Scientist: The target is the 5'-deoxynucleotidase HDDC2: RNLLQFLRAGQFKRVPRTGWVYRNVERPESVSDHMYRMAVMALVTKDDHLNKDRCVRLALVHDMAECIVGDIAPADNIPKEEKHRREEEAMKRLTQLLSKDLGKELYELWEEYETQSSAEAKFVKQLDQCEMILQASEYEDLENKPGRLQDFYDSTAGKFHHPEIVQLVSELEAERNANIAAAAAAAAT

The starting design is a 64-residue minibinder: QKRLGLAESMMLIRRYERRFRRTGESAETVADSFMAEARRIDPDASDEIKTALRGYLEHLQAQQ

In silico complex, binder last:
Amino acid sequence: RNLLQFLRAGQFKRVPRTGWVYRNVERPESVSDHMYRMAVMALVTKDDHLNKDRCVRLALVHDMAECIVGDIAPADNIPKEEKHRREEEAMKRLTQLLSKDLGKELYELWEEYETQSSAEAKFVKQLDQCEMILQASEYEDLENKPGRLQDFYDSTAGKFHHPEIVQLVSELEAERNANIAAAAAAAAT
Amino acid sequence: QKRLGLAESMMLIRRYERRFRRTGESAETVADSFMAEARRIDPDASDEIKTALRGYLEHLQAQQ
Repeated sequence: RNLLQFLRAGQFKRVPRTGWVYRNVERPESVSDHMYRMAVMALVTKDDHLNKDRCVRLALVHDMAECIVGDIAPADNIPKEEKHRREEEAMKRLTQLLSKDLGKELYELWEEYETQSSAEAKFVKQLDQCEMILQASEYEDLENKPGRLQDFYDSTAGKFHHPEIVQLVSELEAERNANIAAAAAAAAT
Repeated sequence: QKRLGLAESMMLIRRYERRFRRTGESAETVADSFMAEARRIDPDASDEIKTALRGYLEHLQAQQ
């Protein structure tokens, strides 16, 4: 009973990422789509100093509260303390549907991410922002509107430090800039 | 010899995701081709990468 209620309460596949909705993206990814790709990205790190399994768990848990309270965007003008309080309340309700040990484990993962208290949490935070700009480039490509979502890229300035993520972002930006240039050339003919 | 890490894997995945969208091939066929190329680059490349890509492509296919 508790597991089924947990799965139903967290309707992870149906909550769209609010940032894309505000930008009129036609088929915005869900919170679960975002978390899943972060988990995949964590699976493929070659950084042997990180606990890879921990990174995957953090990616899957960190936004679970948003599946209940919704993805609260900066444009919603909700104070940080109130957002945190709503998300904490949601995590307590969600984890109370589970066994005591499992509920404690998931809540501690959420708290580890929220407080940025481990190297794993700090890495996963960078994955969160890296996944966002990866998704932004894909929307630009699908819509054939190069550079339309540049503000999402700008919001990540100074936030990438992990060598693999810096490398990925650099390669992504190079590919994106080539796509922008190709679209501009096509429009000029 | 280059070991596939986050950056290399994600850029390779992007190339095969585009192939999947363009060609209509099955998720299994694309994932098999991806893994063959990944192992030519890094013979120690894990089946975890193939499993992750196939699952993601199947997810995209279910949406469309």

How does it sit?

Colleague: Every structure and binding effect here is computed, not measured. The binder's first helix lays Leu6, Ala7, Met10 and Met11 on a patch around target Met41 and Leu168. Further along, Arg14 and Arg18 reach the target's acidic Glu138, Asp141 and Glu175. The third helix meets target Asp33, Tyr36 and Val44.

Scientist: Does the Leu6Gln/Ala7Leu mutant bind more poorly than the start?

Colleague: Yes, much more poorly, by prediction. Leu6 rests against target Met41, Glu164 and Leu168, and Ala7 against Gln167 and Leu168. The mutant cannot be placed reliably. Added polarity at 6 or bulk at 7 could be responsible. The start remains our working design.

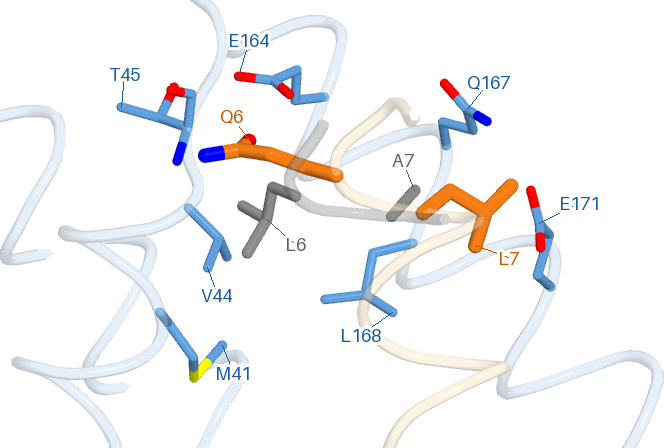
Leu6Gln/Ala7Leu overlaid on the earlier pose near target Met41, Glu164 and Leu168, with old side chains gray, new ones orange and target residues blue. In every panel, a dashed line is a polar contact in that particular model; the discussion ignores those that don't recur across predictions.

Scientist: How do you rate Arg18His/Glu48Met?

Colleague: Most likely neutral for predicted binding. Arg18's salt bridges to target Asp141 and Glu175 give way to a histidine that only grazes Asp141. Met48 settles against target Leu43, which Glu48 hardly reaches, and binder Arg14 gains packing with Glu175. Gains may offset losses, or neither may matter much. Neither swap is kept.

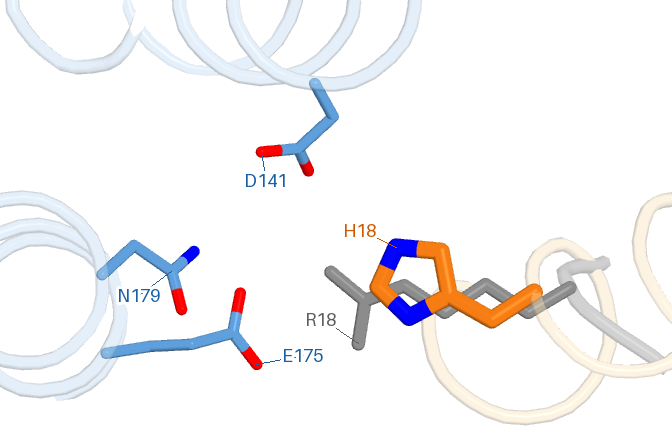
Arg18His beside target Asp141 and Glu175.

Scientist: Does Glu17Pro/Ala52Ser do anything to binding?

Colleague: Yes, it greatly weakens predicted binding. Glu17 lies near the like-charged target Glu138, and Ala52's backbone hydrogen-bonds to target Tyr36. No dependable pose emerges for the mutant. Proline probably disrupts the first helix, though the serine may contribute.

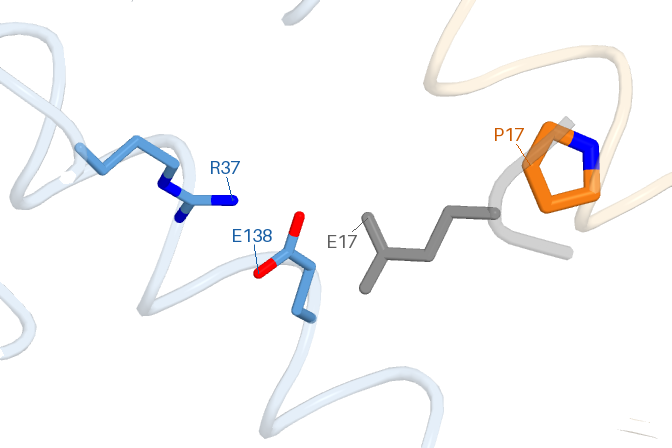
Glu17Pro with target Arg37 and Glu138.

Scientist: Is Arg14Phe a poorer binder than the working design?

Colleague: Yes, it is predicted to be. Arg14 touches target Leu134 and forms salt bridges with Glu138 and Glu175. The mutant's placement is uncertain, but an uncharged ring cannot pair with those carboxylates, which plausibly explains the loss.

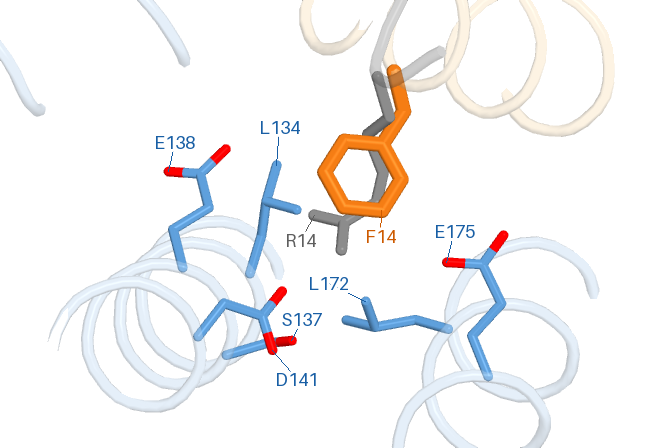
Arg14Phe among target Leu134, Glu138 and Glu175.

Scientist: What is your rating of Arg14Met/Gly55Leu?

Colleague: Most likely harmful to computed binding. Met14 keeps the contact with target Leu134 but loses both salt bridges, while position 55 has no lasting target contact either way. That suggests packing cannot replace the charge, although Leu55 could also play a part.

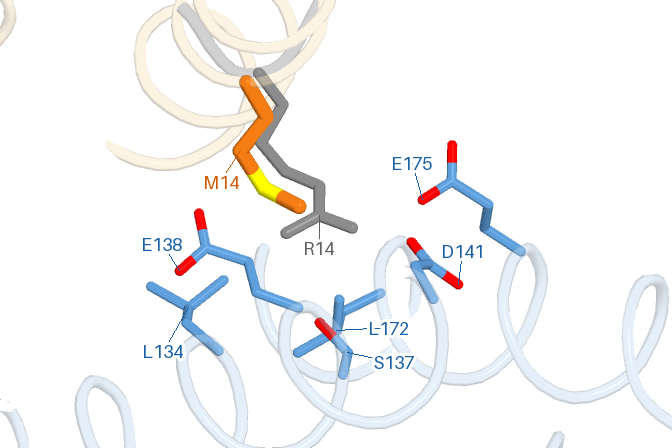
Arg14Met near target Leu134, Glu138 and Glu175.

Scientist: Does Arg14Leu/His59Lys affect binding at all?

Colleague: Yes, it is predicted to weaken it. The swaps replace the salt-bridging arginine and a histidine that hydrogen-bonds to target Asp33. The new contacts are unresolved. Lost charge at 14 fits again, but I cannot separate the two effects.

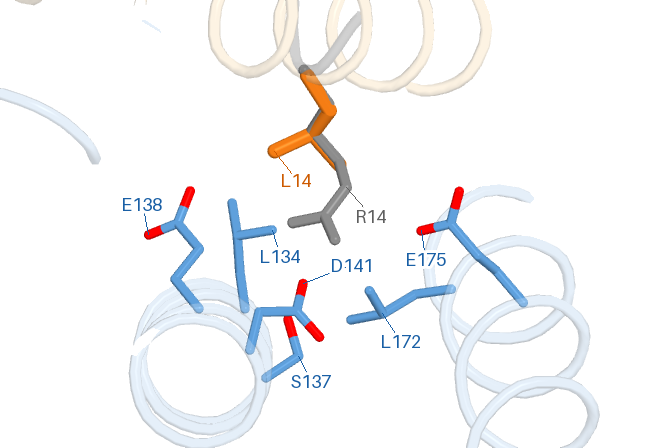
Arg14Leu facing target Leu134, Glu138 and Glu175.

Scientist: Would you say Gly5Asp/Arg14Val binds more poorly?

Colleague: Yes, far more poorly in the predictions. Gly5, in a loop, brushes target Val44, Lys46 and Glu164. The mutant has no trustworthy pose. Besides losing Arg14's charge, it may suffer from aspartate repelling Glu164 or from valine's poor fit to a helix.

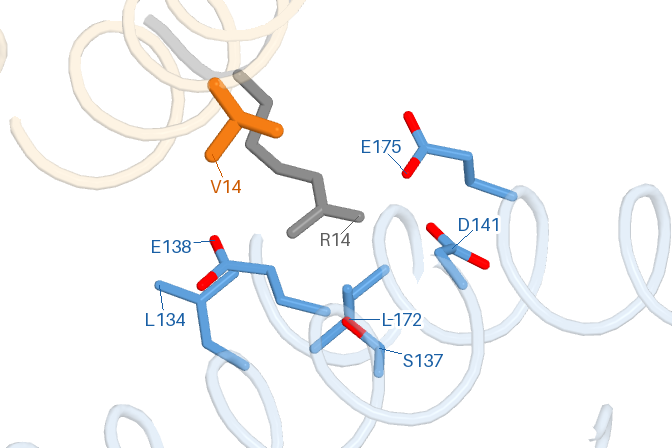
Arg14Val overlaid on the earlier pose by target Leu134, Glu138 and Glu175.

Scientist: Rate Gly5Leu/Met11Asn for me.

Colleague: Very harmful, the predictions say. Met11 lies against target Leu168 and Glu171, and the mutant finds no reliable placement. Short, polar asparagine would probably cover Leu168 poorly, while leucine could restrict the loop where glycine allows flexibility.

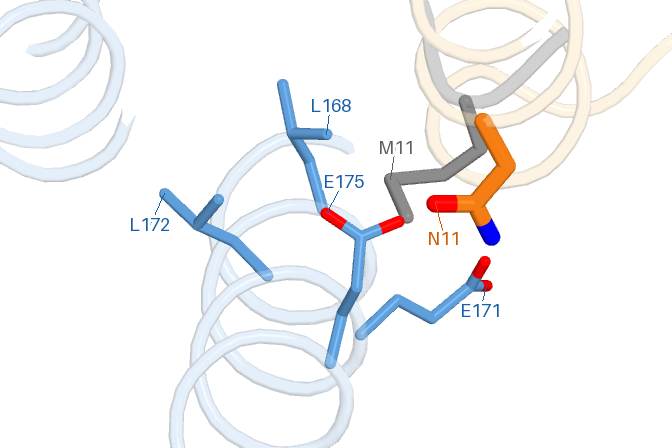
Met11Asn overlaid on the earlier pose by target Leu168 and Glu171.

Scientist: Does Ala7Ile alone change anything?

Colleague: Yes, predicted binding falls sharply. Ala7 sits against target Gln167 and Leu168, and with isoleucine the pose becomes uncertain. Both are hydrophobic, so I infer that there is room for little more than a methyl group. The earlier Leu7 mutant fits that reading.

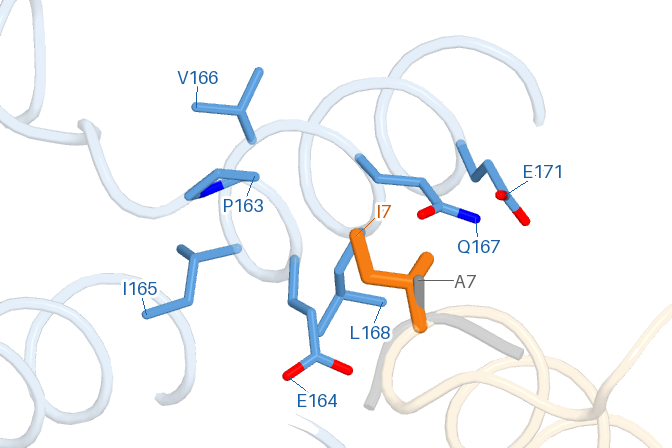
Ala7Ile overlaid on the earlier pose by target Glu164, Gln167 and Leu168.

Scientist: Is Ala7Asp/Met11Gln weaker than the working design?

Colleague: Yes, it is expected to be much weaker. Both original side chains touch target Leu168, and their replacements cannot be located with confidence. Polar groups probably shed water at a cost this hydrophobic surface cannot repay, though either swap could dominate.

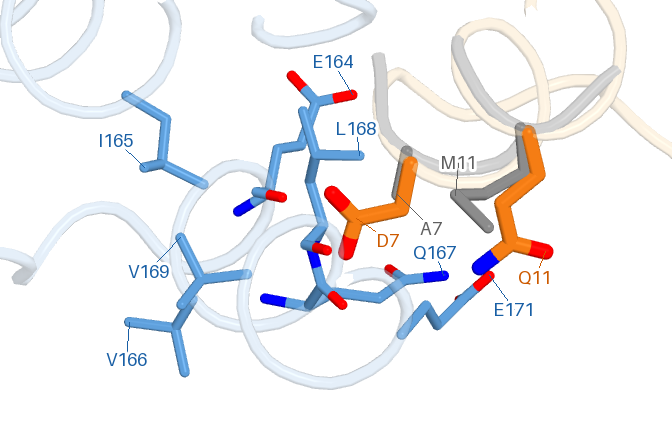
Ala7Asp/Met11Gln overlaid on the earlier pose by target Gln167, Leu168 and Glu171.

Scientist: How would you judge Gly5Asp/Met11Arg?

Colleague: Most likely very harmful to modelled binding. Arginine could in principle pair with target Glu171, but no convincing pose appears. Every mutant replacing Met11 with something polar fares badly, though each carries a second swap, so methionine's importance remains an inference.

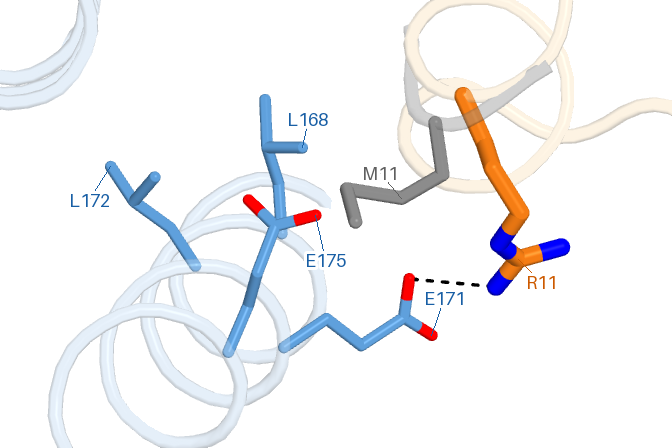
Met11Arg beside target Leu168 and Glu171.

Scientist: Does Leu6Ala/Glu8Leu make a difference?

Colleague: Yes, it weakens computed binding a great deal. Alanine has much less surface than Leu6 to offer target Met41 and Leu168. Leucine cannot reproduce Glu8's salt bridge to target Lys46 or its hydrogen bond to Gln167. With the pose unresolved, either loss could matter. The working design is still the start.

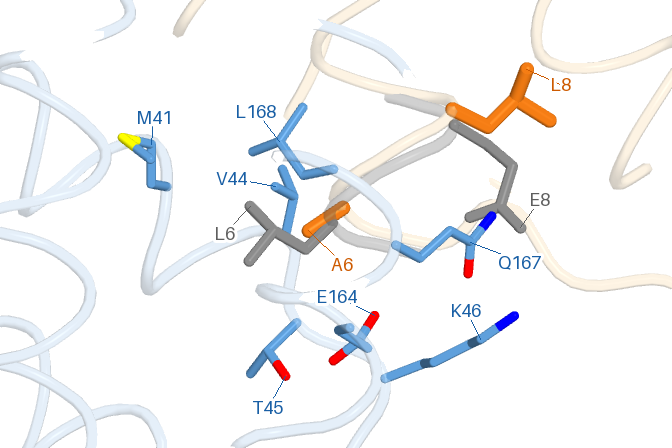
Leu6Ala/Glu8Leu overlaid on the earlier pose by target Met41, Lys46, Gln167 and Leu168.

Scientist: Does His59Arg bind more poorly than the working design?

Colleague: No, it is predicted to bind more strongly. His59, on the third helix, hydrogen-bonds to target Asp33. Arg59 makes a salt bridge there, hydrogen-bonds to Ser32 and leans on Tyr36, so its charge and reach appear to help. This mutant becomes the working design.

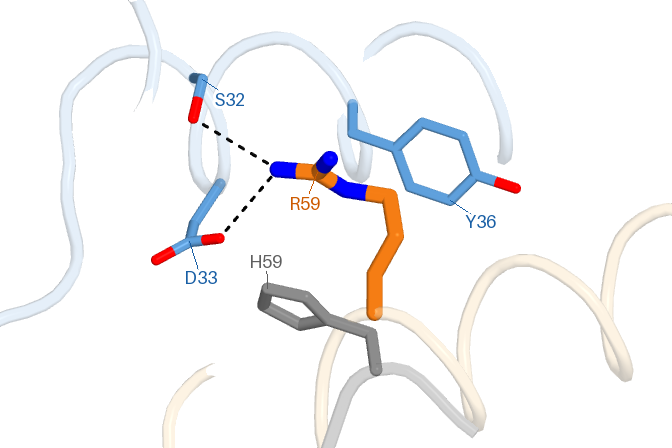
His59Arg with target Ser32, Asp33 and Tyr36.

Scientist: How do you rate Lys2Gln/Leu6Ile on top of that?

Colleague: Most likely beneficial for predicted binding. Ile6 keeps leucine's contacts with target Met41 and Glu164, including the backbone hydrogen bond, and exchanges Leu168 for Val44, Thr45 and Phe123. Position 2 has no persistent contact before or after. Elsewhere, binder Met10 gains target Leu134, and Arg14 moves a salt bridge from target Glu138 to Asp141. Binder Ser9 and Tyr56 lose packing with target Val44 and Tyr36, respectively. Isoleucine's branching may suit this hydrophobic patch, but neither swap is isolated. Both enter the working design.

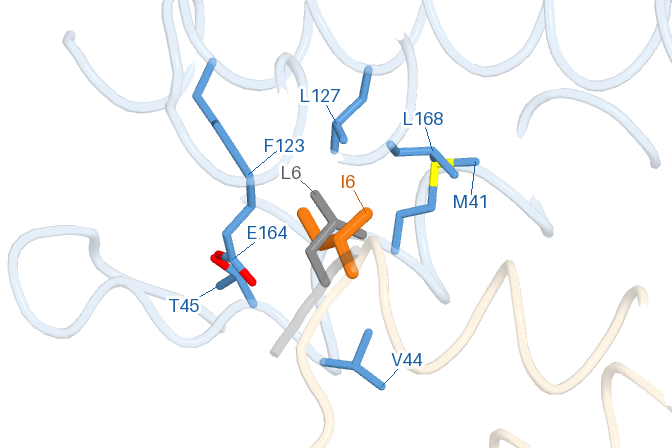
Leu6Ile among target Met41, Val44, Thr45 and Phe123.

Scientist: Does Glu17Leu/Arg59His do anything to binding?

Colleague: Yes, it greatly strengthens predicted binding. In the working design Arg59 now only skims target Asp33, and the restored histidine rests on Tyr36. Neither Glu17 nor Leu17 holds a steady target contact. Binder Gln2 gains a hydrogen bond to target Val44's backbone and packing with Lys46, and Met10 reaches target Arg37. Binder Arg3 loses target Lys46 and Asp48, and binder Glu48 loses Leu43.

These contacts don't readily explain so large a gain. Removing a negative charge near an acidic surface might help, but the swaps come together. Both are kept.

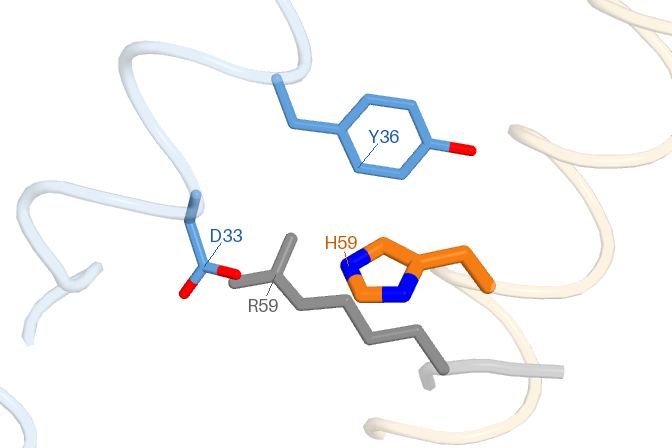
Arg59His near target Asp33 and Tyr36, with the old binder overlaid on the new pose.

Scientist: Which design is best overall?

Colleague: That one, with predicted binding far better than the start's. Position 59 is histidine again, so the net change is Lys2Gln/Leu6Ile/Glu17Leu.

Its sequence is: QQRLGIAESMMLIRRYLRRFRRTGESAETVADSFMAEARRIDPDASDEIKTALRGYLEHLQAQQ

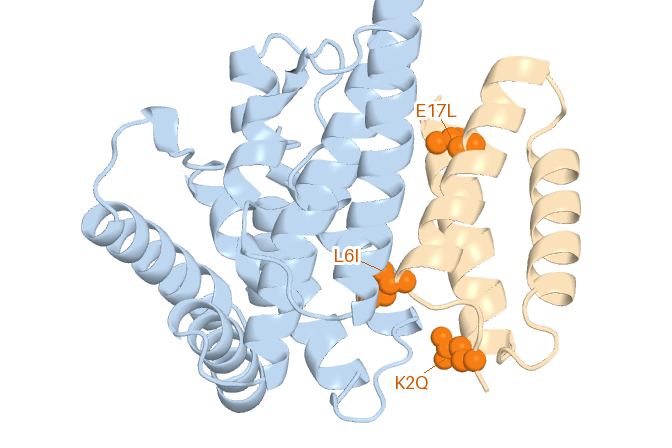
The whole final complex, with the target pale blue, the binder pale orange and the Lys2Gln/Leu6Ile/Glu17Leu side chains as orange spheres.

Scientist: So what does this target want from a binder?

Colleague: The predictions favor a closely fitted hydrophobic face on the first helix: isoleucine at 6 against target Met41 and Phe123, a small alanine at 7, and methionines at 10 and 11 over target Leu168. They favor arginine at 14, paired with target Asp141 and Glu175. Arg18 shares those partners but appears more replaceable.

Around that core, binder Gln2 and Glu8 engage target Lys46, while Leu53 and Tyr56 cover target Val44, Val40 and Tyr36. Position 59 seems to depend on context: arginine helps the starting design, yet the best one has histidine against target Tyr36, along with uncharged leucine at 17.

The predictions argue against bulk at 7 and uncharged hydrophobic residues at 14. Less directly, because those swaps come in pairs, they discourage a small or polar residue at 6, polar residues at 7 or 11, replacing Gly5, and proline within the first helix.